# Designing a minibinder against dihydrofolate reductase

The target is dihydrofolate reductase from Eubacteriales, the enzyme that reduces dihydrofolate to tetrahydrofolate.

Target sequence: MNLIACVDSNWAISNKGEILVSIPADKKLFKELTDGKVVVGDRRTMESIPGGTTLGGRTNIILTSDQNYSYGNAKIVHDMDEAMEELKNYADEDIFVVGGEKVYKEFFPYCERAYITKVDYEYQADAYLENFEESDEWIMTHDSDEWTYYDLEYYFYQYKRR

Starting design, a 76-residue helical minibinder: SKEELKKEILKKMEELAKKAKKAKEKVDAGKANKREEKIGQAYDNLELEIEDFKEGMSSPKEALNEIFLAEKEFSQ

Co-folded model of the target and the binder:
């Protein structure tokens, strides 16, 4: 599976359930990478991602313990067993894990590739991704030149499991 | 109304993009100075945000933040 995330300098992903920063060029890249693919995330993340659950080309899977939850045309799964059974219907390379923090943790053992937008700033945050730069299980396979969003510097990184 | 707010936000982003277009043209021609490069970047950000906002893929909060950042850049 693929993991896709935007993180700050401390590998933070959110604060009080909200993204740390919205960068138009990063949203464009997310849409391009996931177009025609499968995305899996929790309720809050899926309700807030660019293009939502109703915009075309993607299969959207929401992991929630709420048995009564529905959201647009998204597929709802209620635990990891249901999620993995549903995901058998798709090619591994087409599956993108998009968060939040608990979903990243649950799916992390199955992720072989990661697409990371890394923002060179420290935000106030309460949720974090694993730091791939401190892991000996992961290797960076692509780094970008520096990108800027006004005063904010950021980079596009790709990682693969060794 | 919510629809009137959306129209006002979109109109404002389009006005700001128009103000930045000349600088973007100089950037594309390789003739921009440092300030024109920053204004050209604001043009690119506004155009992407306009597209997202029209398609329902950007919130009023995100669009207003882009307006704020662009206006701040233009006032430098």
């Amino acid at each position: 599976m693929n993991l896709i995330a935007c993180v700050d300098s401390n590998w933070a992903i959110s604060n009080k359930g909200e993204i740390l920063v919205s960068i138009p060029a990063d949203k464009k890249l997310f849409k391009e990478l996931t177009d025609g693919k499968v995305v899996v995330g929790d309720r809050r993340t899926m309700e807030s991602i660019p293009g939502g659950t109703t915009l075309g080309g993607r299969t959207n899977i929401i992991l929630t313990s709420d048995q009564n939850y529905s959201y647009g045309n998204a597929k709802i799964v209620h635990d990891m067993d249901e999620a993995m059974e549903e995901l058998k219907n798709y090619a591994d390379e087409d599956i993108f894990v998009v968060g939040g923090e608990k979903v990243y943790k649950e799916f992390f053992p199955y992720c072989e590739r990661a697409y990371i937008t890394k923002v060179d700033y420290e935000y106030q945050a309460d949720a974090y991704l694993e730091n791939f730069e401190e892991s000996d299980e992961w290797i960076m396979t692509h780094d970008s030149d520096e990108w800027t969003y006004y005063d904010l510097e950021y980079y596009f990184y790709q990682y693969k499991r060794r | 109304s919510k629809e009137e707010l959306k129209k006002e936000i979109l109109k404002k982003m389009e006005e700001l993009a128009k103000k930045a277009k000349k600088a973007k043209e100089k950037v594309d021609a390789g003739k921009a100075n440092k300030r024109e490069e920053k204004i050209g970047q604001a043009y690119d950000n506004l155009e992407l945000e306009i597209e997202d906002f029209k398609e329902g893929m950007s919130s009023p909060k995100e669009a207003l933040n882009e307006i704020f950042l662009a206006e701040k850049e233009f006032s430098q």

The site includes a target helix bearing Pro24, Ala25, Lys27, Lys28 and Lys31, neighboring loops, and a segment formed by Thr148, Tyr149 and Tyr150. The binder meets it with helix 2, helix 3 and the loop between them.

All structures and effects on binding here are computational judgments from a structure prediction model, not measurements. Each step mutates the binder and is compared with the working design, the best one so far.

## Helix 2 and the connecting loop

Step 1 changes Leu48 to Gly, which is predicted to destabilize the complex greatly. In helix 2, the leucine rests against target Pro24, Ala25 and Lys28, whereas glycine makes no lasting contact. Removing the side chain probably leaves this nonpolar patch uncovered and may loosen the helix. Leu48 stays.

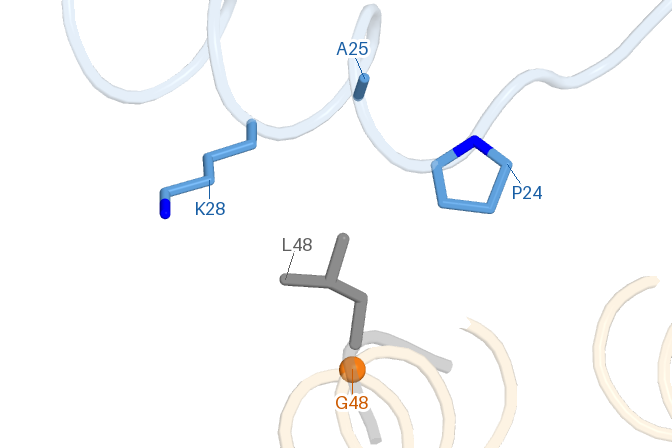
Leu48 to Gly beside target Pro24, Ala25 and Lys28, with the old side chain gray, the new orange and target residues blue. Here and below, any dashes link polar atoms that lie close in one sampled model; the text goes by what most predictions agree on, which may be fewer bonds.

Step 2 combines Met57 to Tyr with Glu66 to His and is expected to enhance affinity. In the loop, methionine touches target Lys31 and Gly51; tyrosine lies against target Lys31, Pro50 and Leu55, and its backbone hydrogen-bonds to target Lys27. On helix 3, histidine preserves the glutamate's hydrogen bonds to target Tyr149 and Tyr150. Neither mutation can be credited alone, and both are carried forward.

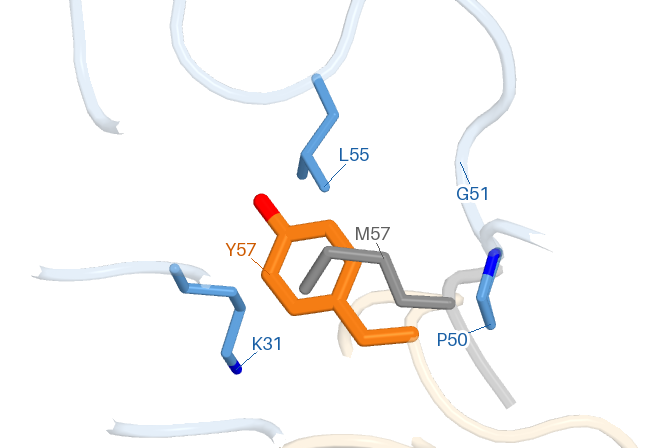
Met57 to Tyr, with target Lys31, Pro50, Gly51 and Leu55.

## The target's tyrosine pair and the binder's ends

In step 3, Asn45 to Tyr is expected to reduce affinity sharply. This helix 2 asparagine touches target Tyr149, and the ring also reaches target Tyr150 and the Thr148 backbone. However, binder Gln41 and His66 lose hydrogen bonds to target Thr148 and Tyr150 respectively, and binder Lys38 loses its salt bridge to target Asp151. These losses may outweigh the gains, and the mutation is set aside.

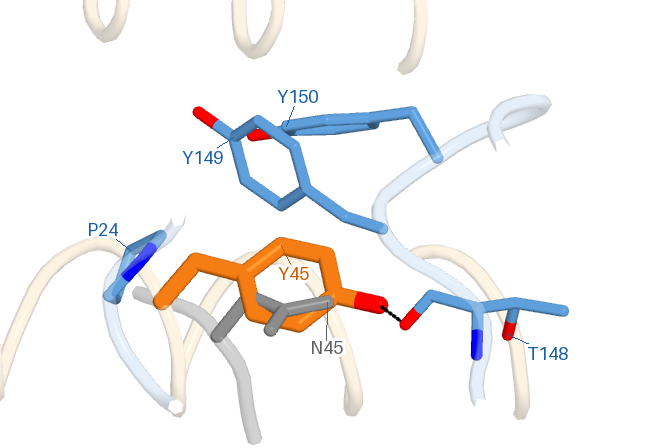
Asn45 to Tyr, with target Pro24, Thr148, Tyr149 and Tyr150.

Step 4 pairs Asn45 to Tyr with Glu62 to Gln and is predicted to stabilize the complex. Tyr45 now also hydrogen-bonds to the side chain of target Thr148. On helix 3, Gln62 still touches target Ser22, but gives up the hydrogen bond to it and the salt bridge to target Lys27. Only Gln62 distinguishes this variant from step 3, so it helps when Tyr45 is present, perhaps by letting the binder settle differently. Both mutations join the working design.

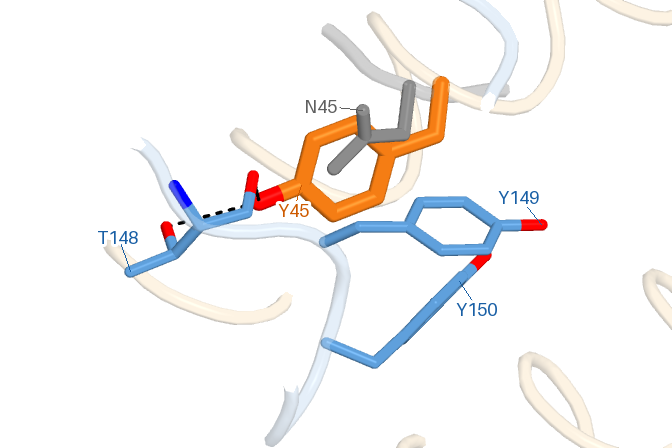
Asn45 to Tyr, with target Thr148, Tyr149 and Tyr150.

Step 5, Ser1 to Gly, leaves predicted affinity essentially unchanged. Neither residue at the binder's N-terminus keeps in contact with the target, and serine remains.

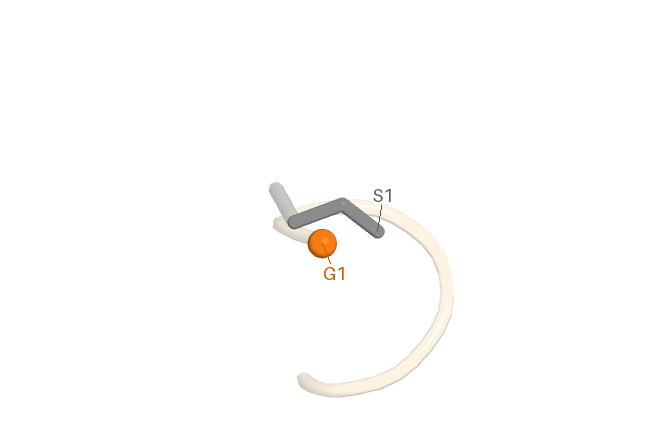
Ser1 to Gly, with no target residue near enough to draw.

Ala70 to Val, in step 6, is predicted to destabilize the complex. The helix 3 alanine sits against target Tyr150, which valine only grazes despite its size. Its branched side chain may fit this helical position poorly, and Ala70 is kept.

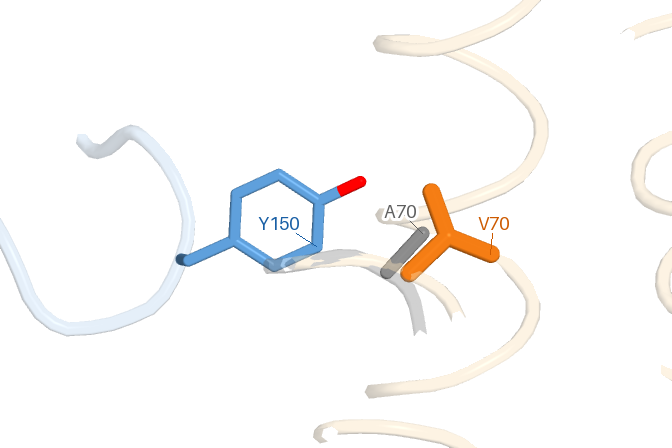
Ala70 to Val, with target Tyr150.

## Facing the target's lysine-rich helix

Step 7 makes Asp52 to Tyr and Gln62 to Lys, together expected to reduce affinity greatly. On helix 2, the aspartate's salt bridges to target Lys27 and Lys31 give way to ring packing against target Lys27 and Lys28, and binder Tyr57 loses its backbone hydrogen bond. Lys62 still touches target Ser22 but brings positive charge toward a lysine-rich surface. Either bulk or charge could be responsible, and both mutations are dropped.

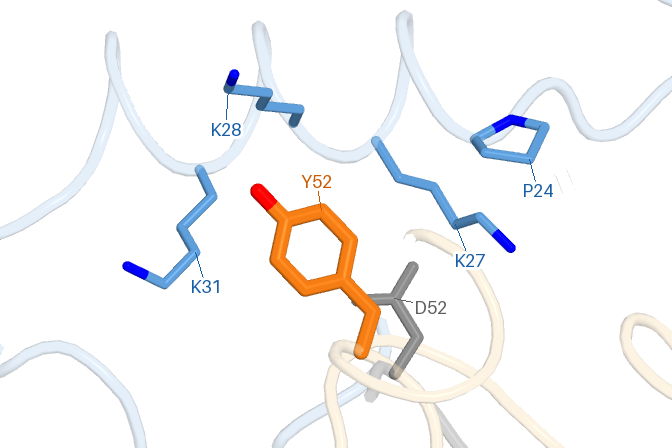
Asp52 to Tyr, with target Pro24, Lys27, Lys28 and Lys31.

Step 8 makes Asp52 to Val, which is expected to enhance affinity. Valine likewise trades the salt bridges for packing against target Lys27 and Lys28. Nearby, binder Leu48 regains contact with target Lys28, binder Glu51 forms a salt bridge with that lysine, and binder Glu49 meets target Pro24. Lysine has a hydrocarbon stem beneath its charge, and a compact nonpolar residue may suit these stems. Val52 enters the working design.

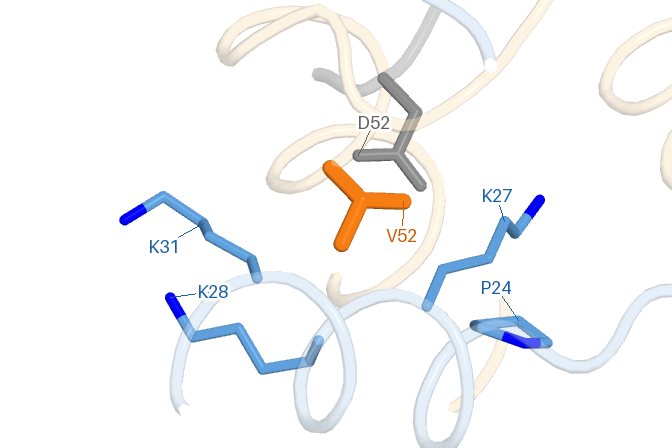
Asp52 to Val, with target Pro24, Lys27, Lys28 and Lys31.

In step 9, Glu49 to Asp and Glu51 to Leu are predicted to destabilize the complex. The shorter Asp49 hydrogen-bonds to target Tyr149 instead of reaching target Pro24 and Lys27. Leu51 touches target Lys28 but cannot pair with its charge. Weaker charge pairing along helix 2 is a plausible cause, and both glutamates stay.

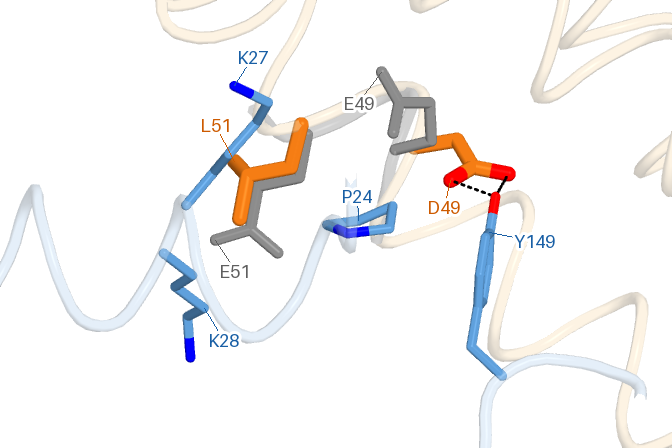
Glu49 to Asp and Glu51 to Leu, with target Pro24, Lys27, Lys28 and Tyr149.

Step 10, Leu48 to Ala with Glu49 to Gln, is expected to reduce affinity severely. Alanine only brushes target Pro24 and Lys28, where leucine sits snugly. Glutamine keeps touching target Pro24 but forfeits the salt bridge to target Lys27. The result echoes step 1, although either mutation could contribute, and neither is retained.

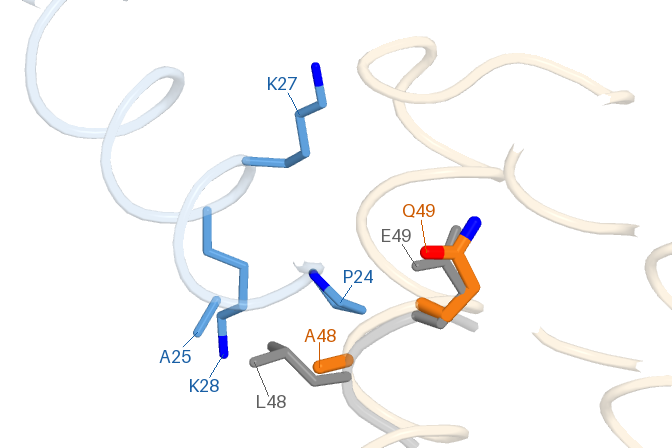
Leu48 to Ala and Glu49 to Gln, with target Pro24, Ala25, Lys27 and Lys28.

## Along helix 3

Lys61 to Tyr and His66 to Phe, in step 11, are predicted to destabilize the complex greatly. Tyr61 loses the lysine's salt bridge to target Glu18 and finds no stable partner. Phe66 lies against target Pro24 and Tyr149 but cannot reproduce the histidine's hydrogen bonds to the target tyrosines. The lost polar contacts probably matter, and the pair is discarded.

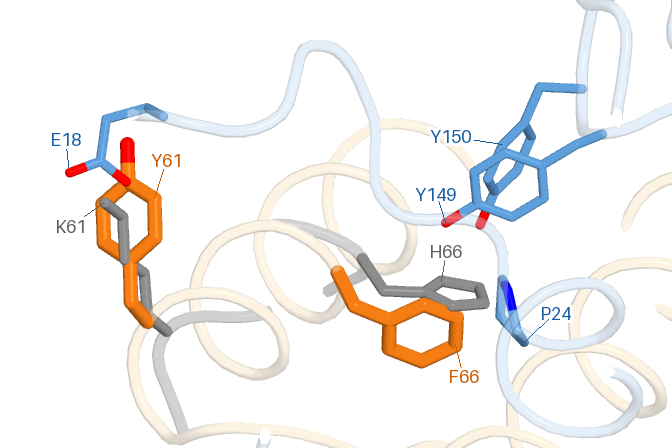
His66 to Phe and Lys61 to Tyr, with target Glu18, Pro24, Tyr149 and Tyr150.

Step 12 reverses charges with Lys61 to Glu and Glu73 to Arg, and expected affinity stays about level. The bridge to target Glu18 disappears again, while Arg73 keeps contact with target Tyr150 and removes a negative charge near target Asp151. Unless these effects cancel, the bridge is dispensable, which would point to Phe66 as the main problem in step 11. The working design is unchanged.

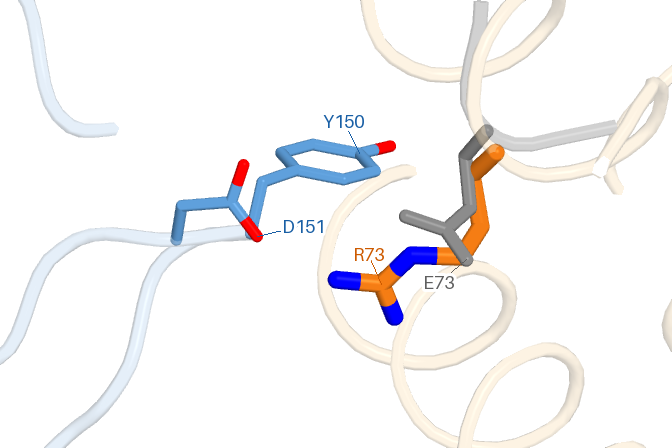
Glu73 to Arg, with target Tyr150 and Asp151.

## Packing and charge across helix 2 and the loop

In step 13, Leu48 to Lys is predicted to leave the complex about as stable as before. Lysine loses target Ala25 but still covers target Pro24 and Lys28. Set beside glycine and alanine, this suggests that the position needs hydrocarbon reach, which leucine and lysine both supply. Leucine remains.

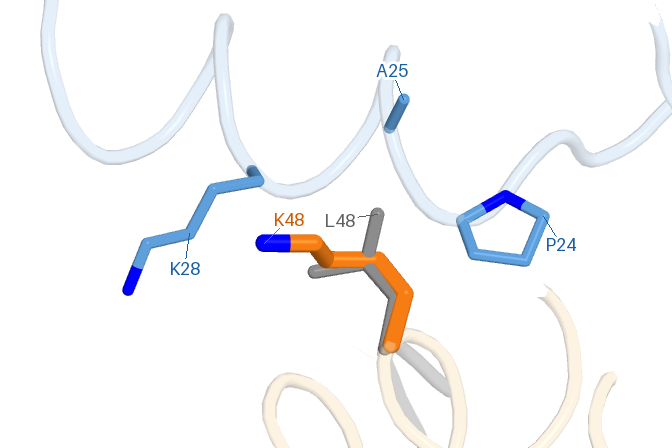
Leu48 to Lys, with target Pro24, Ala25 and Lys28.

Step 14, Ser58 to Phe, is expected to reduce affinity sharply. The loop serine hydrogen-bonds to target Lys27, whereas the ring only presses against that lysine and target Pro24. Binder Glu49, Val52 and Gln62 also lose their contacts with the lysine, suggesting that the ring crowds out its partners. Ser58 stays.

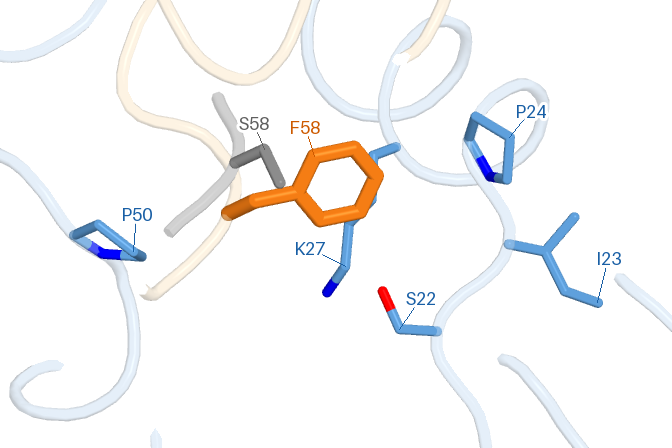
Ser58 to Phe, with target Ser22, Ile23, Pro24, Lys27 and Pro50.

With Tyr45 to Leu, in step 15, no appreciable change in affinity is predicted. Leucine gives up the hydrogen bonds to target Thr148 but still rests on target Tyr149 and Tyr150, so nonpolar packing may suffice here. The working design keeps tyrosine.

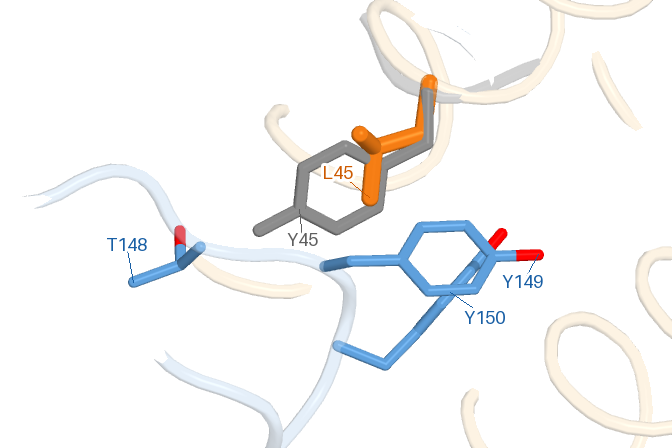
Tyr45 to Leu, with target Thr148, Tyr149 and Tyr150.

Step 16 joins Glu49 to Arg with Glu55 to Asn and is predicted to destabilize the complex severely. The original glutamates pair with target Lys27 and Lys28 respectively. The variant cannot be placed reliably on the target, so its contacts are unknown and repulsion from the lysines is only a conjecture. Neither mutation is adopted.

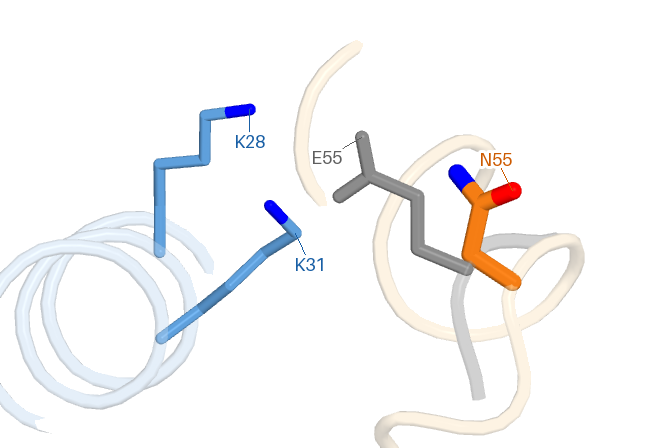
Glu55 to Asn, laid onto the earlier design's pose, with target Lys28 and Lys31.

In step 17, Tyr45 to Ile and Tyr57 to Asp are expected to reduce affinity greatly. Ile45 touches target Pro24 and Tyr149 but leaves target Thr148 and Tyr150. In the working design, Tyr57 lies against target Phe30, Lys31 and Leu55 and hydrogen-bonds to target Asp35. Aspartate gains a salt bridge to target Lys31 but loses target Phe30 and Asp35. Poorer coverage at either position could explain the result, and both tyrosines stay.

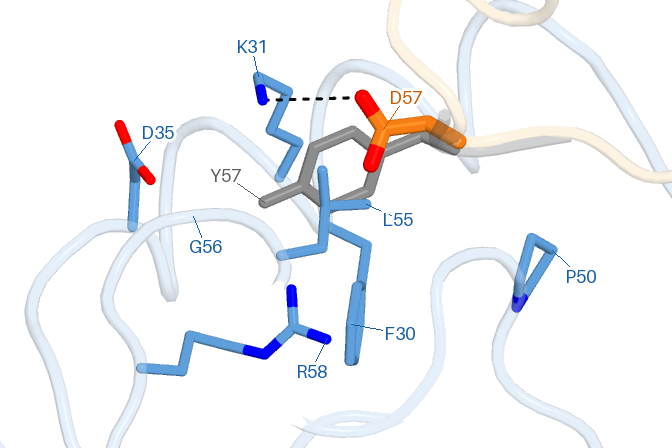
Tyr57 to Asp, with target residues including Phe30, Lys31, Asp35 and Leu55.

## The interface as a whole

The best design comes from step 8 and is predicted to form a far more stable complex than the starting design, with a confidently modelled interface. It carries Asn45 to Tyr, Asp52 to Val, Met57 to Tyr, Glu62 to Gln and Glu66 to His.

Final sequence: SKEELKKEILKKMEELAKKAKKAKEKVDAGKANKREEKIGQAYDYLELEIEVFKEGYSSPKQALNHIFLAEKEFSQ

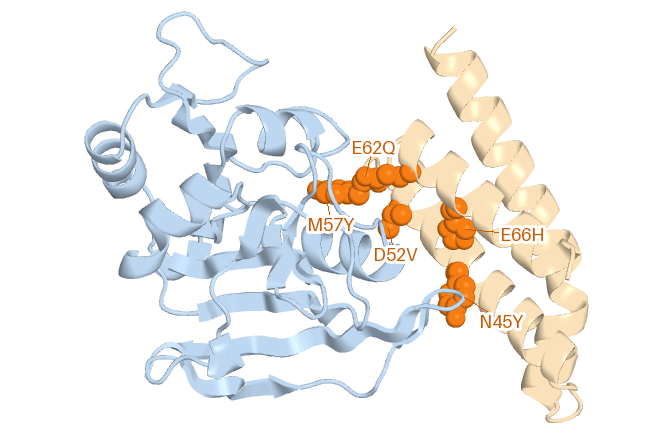
The final complex, target pale blue and binder pale orange, with side chains that differ from the start as orange spheres.

Against the target's lysine-rich helix, the predictions favor a long side chain at binder position 48 and a compact nonpolar one at 52. Around these, they favor glutamates at 49, 51 and 55, though these were changed only in pairs, and a small hydrogen-bonding residue at 58. Against the target's tyrosines, they favor Tyr or Leu at binder position 45, accompanied by a neutral Gln at 62, and Ala at 70. Paired mutations also suggest an aromatic residue at 57 and a hydrogen-bonding one at 66.

The predictions disfavor trimming binder position 48, adding bulk at 58 or 70, introducing Tyr45 while Glu62 remains, and stripping the glutamates that face the target's lysines.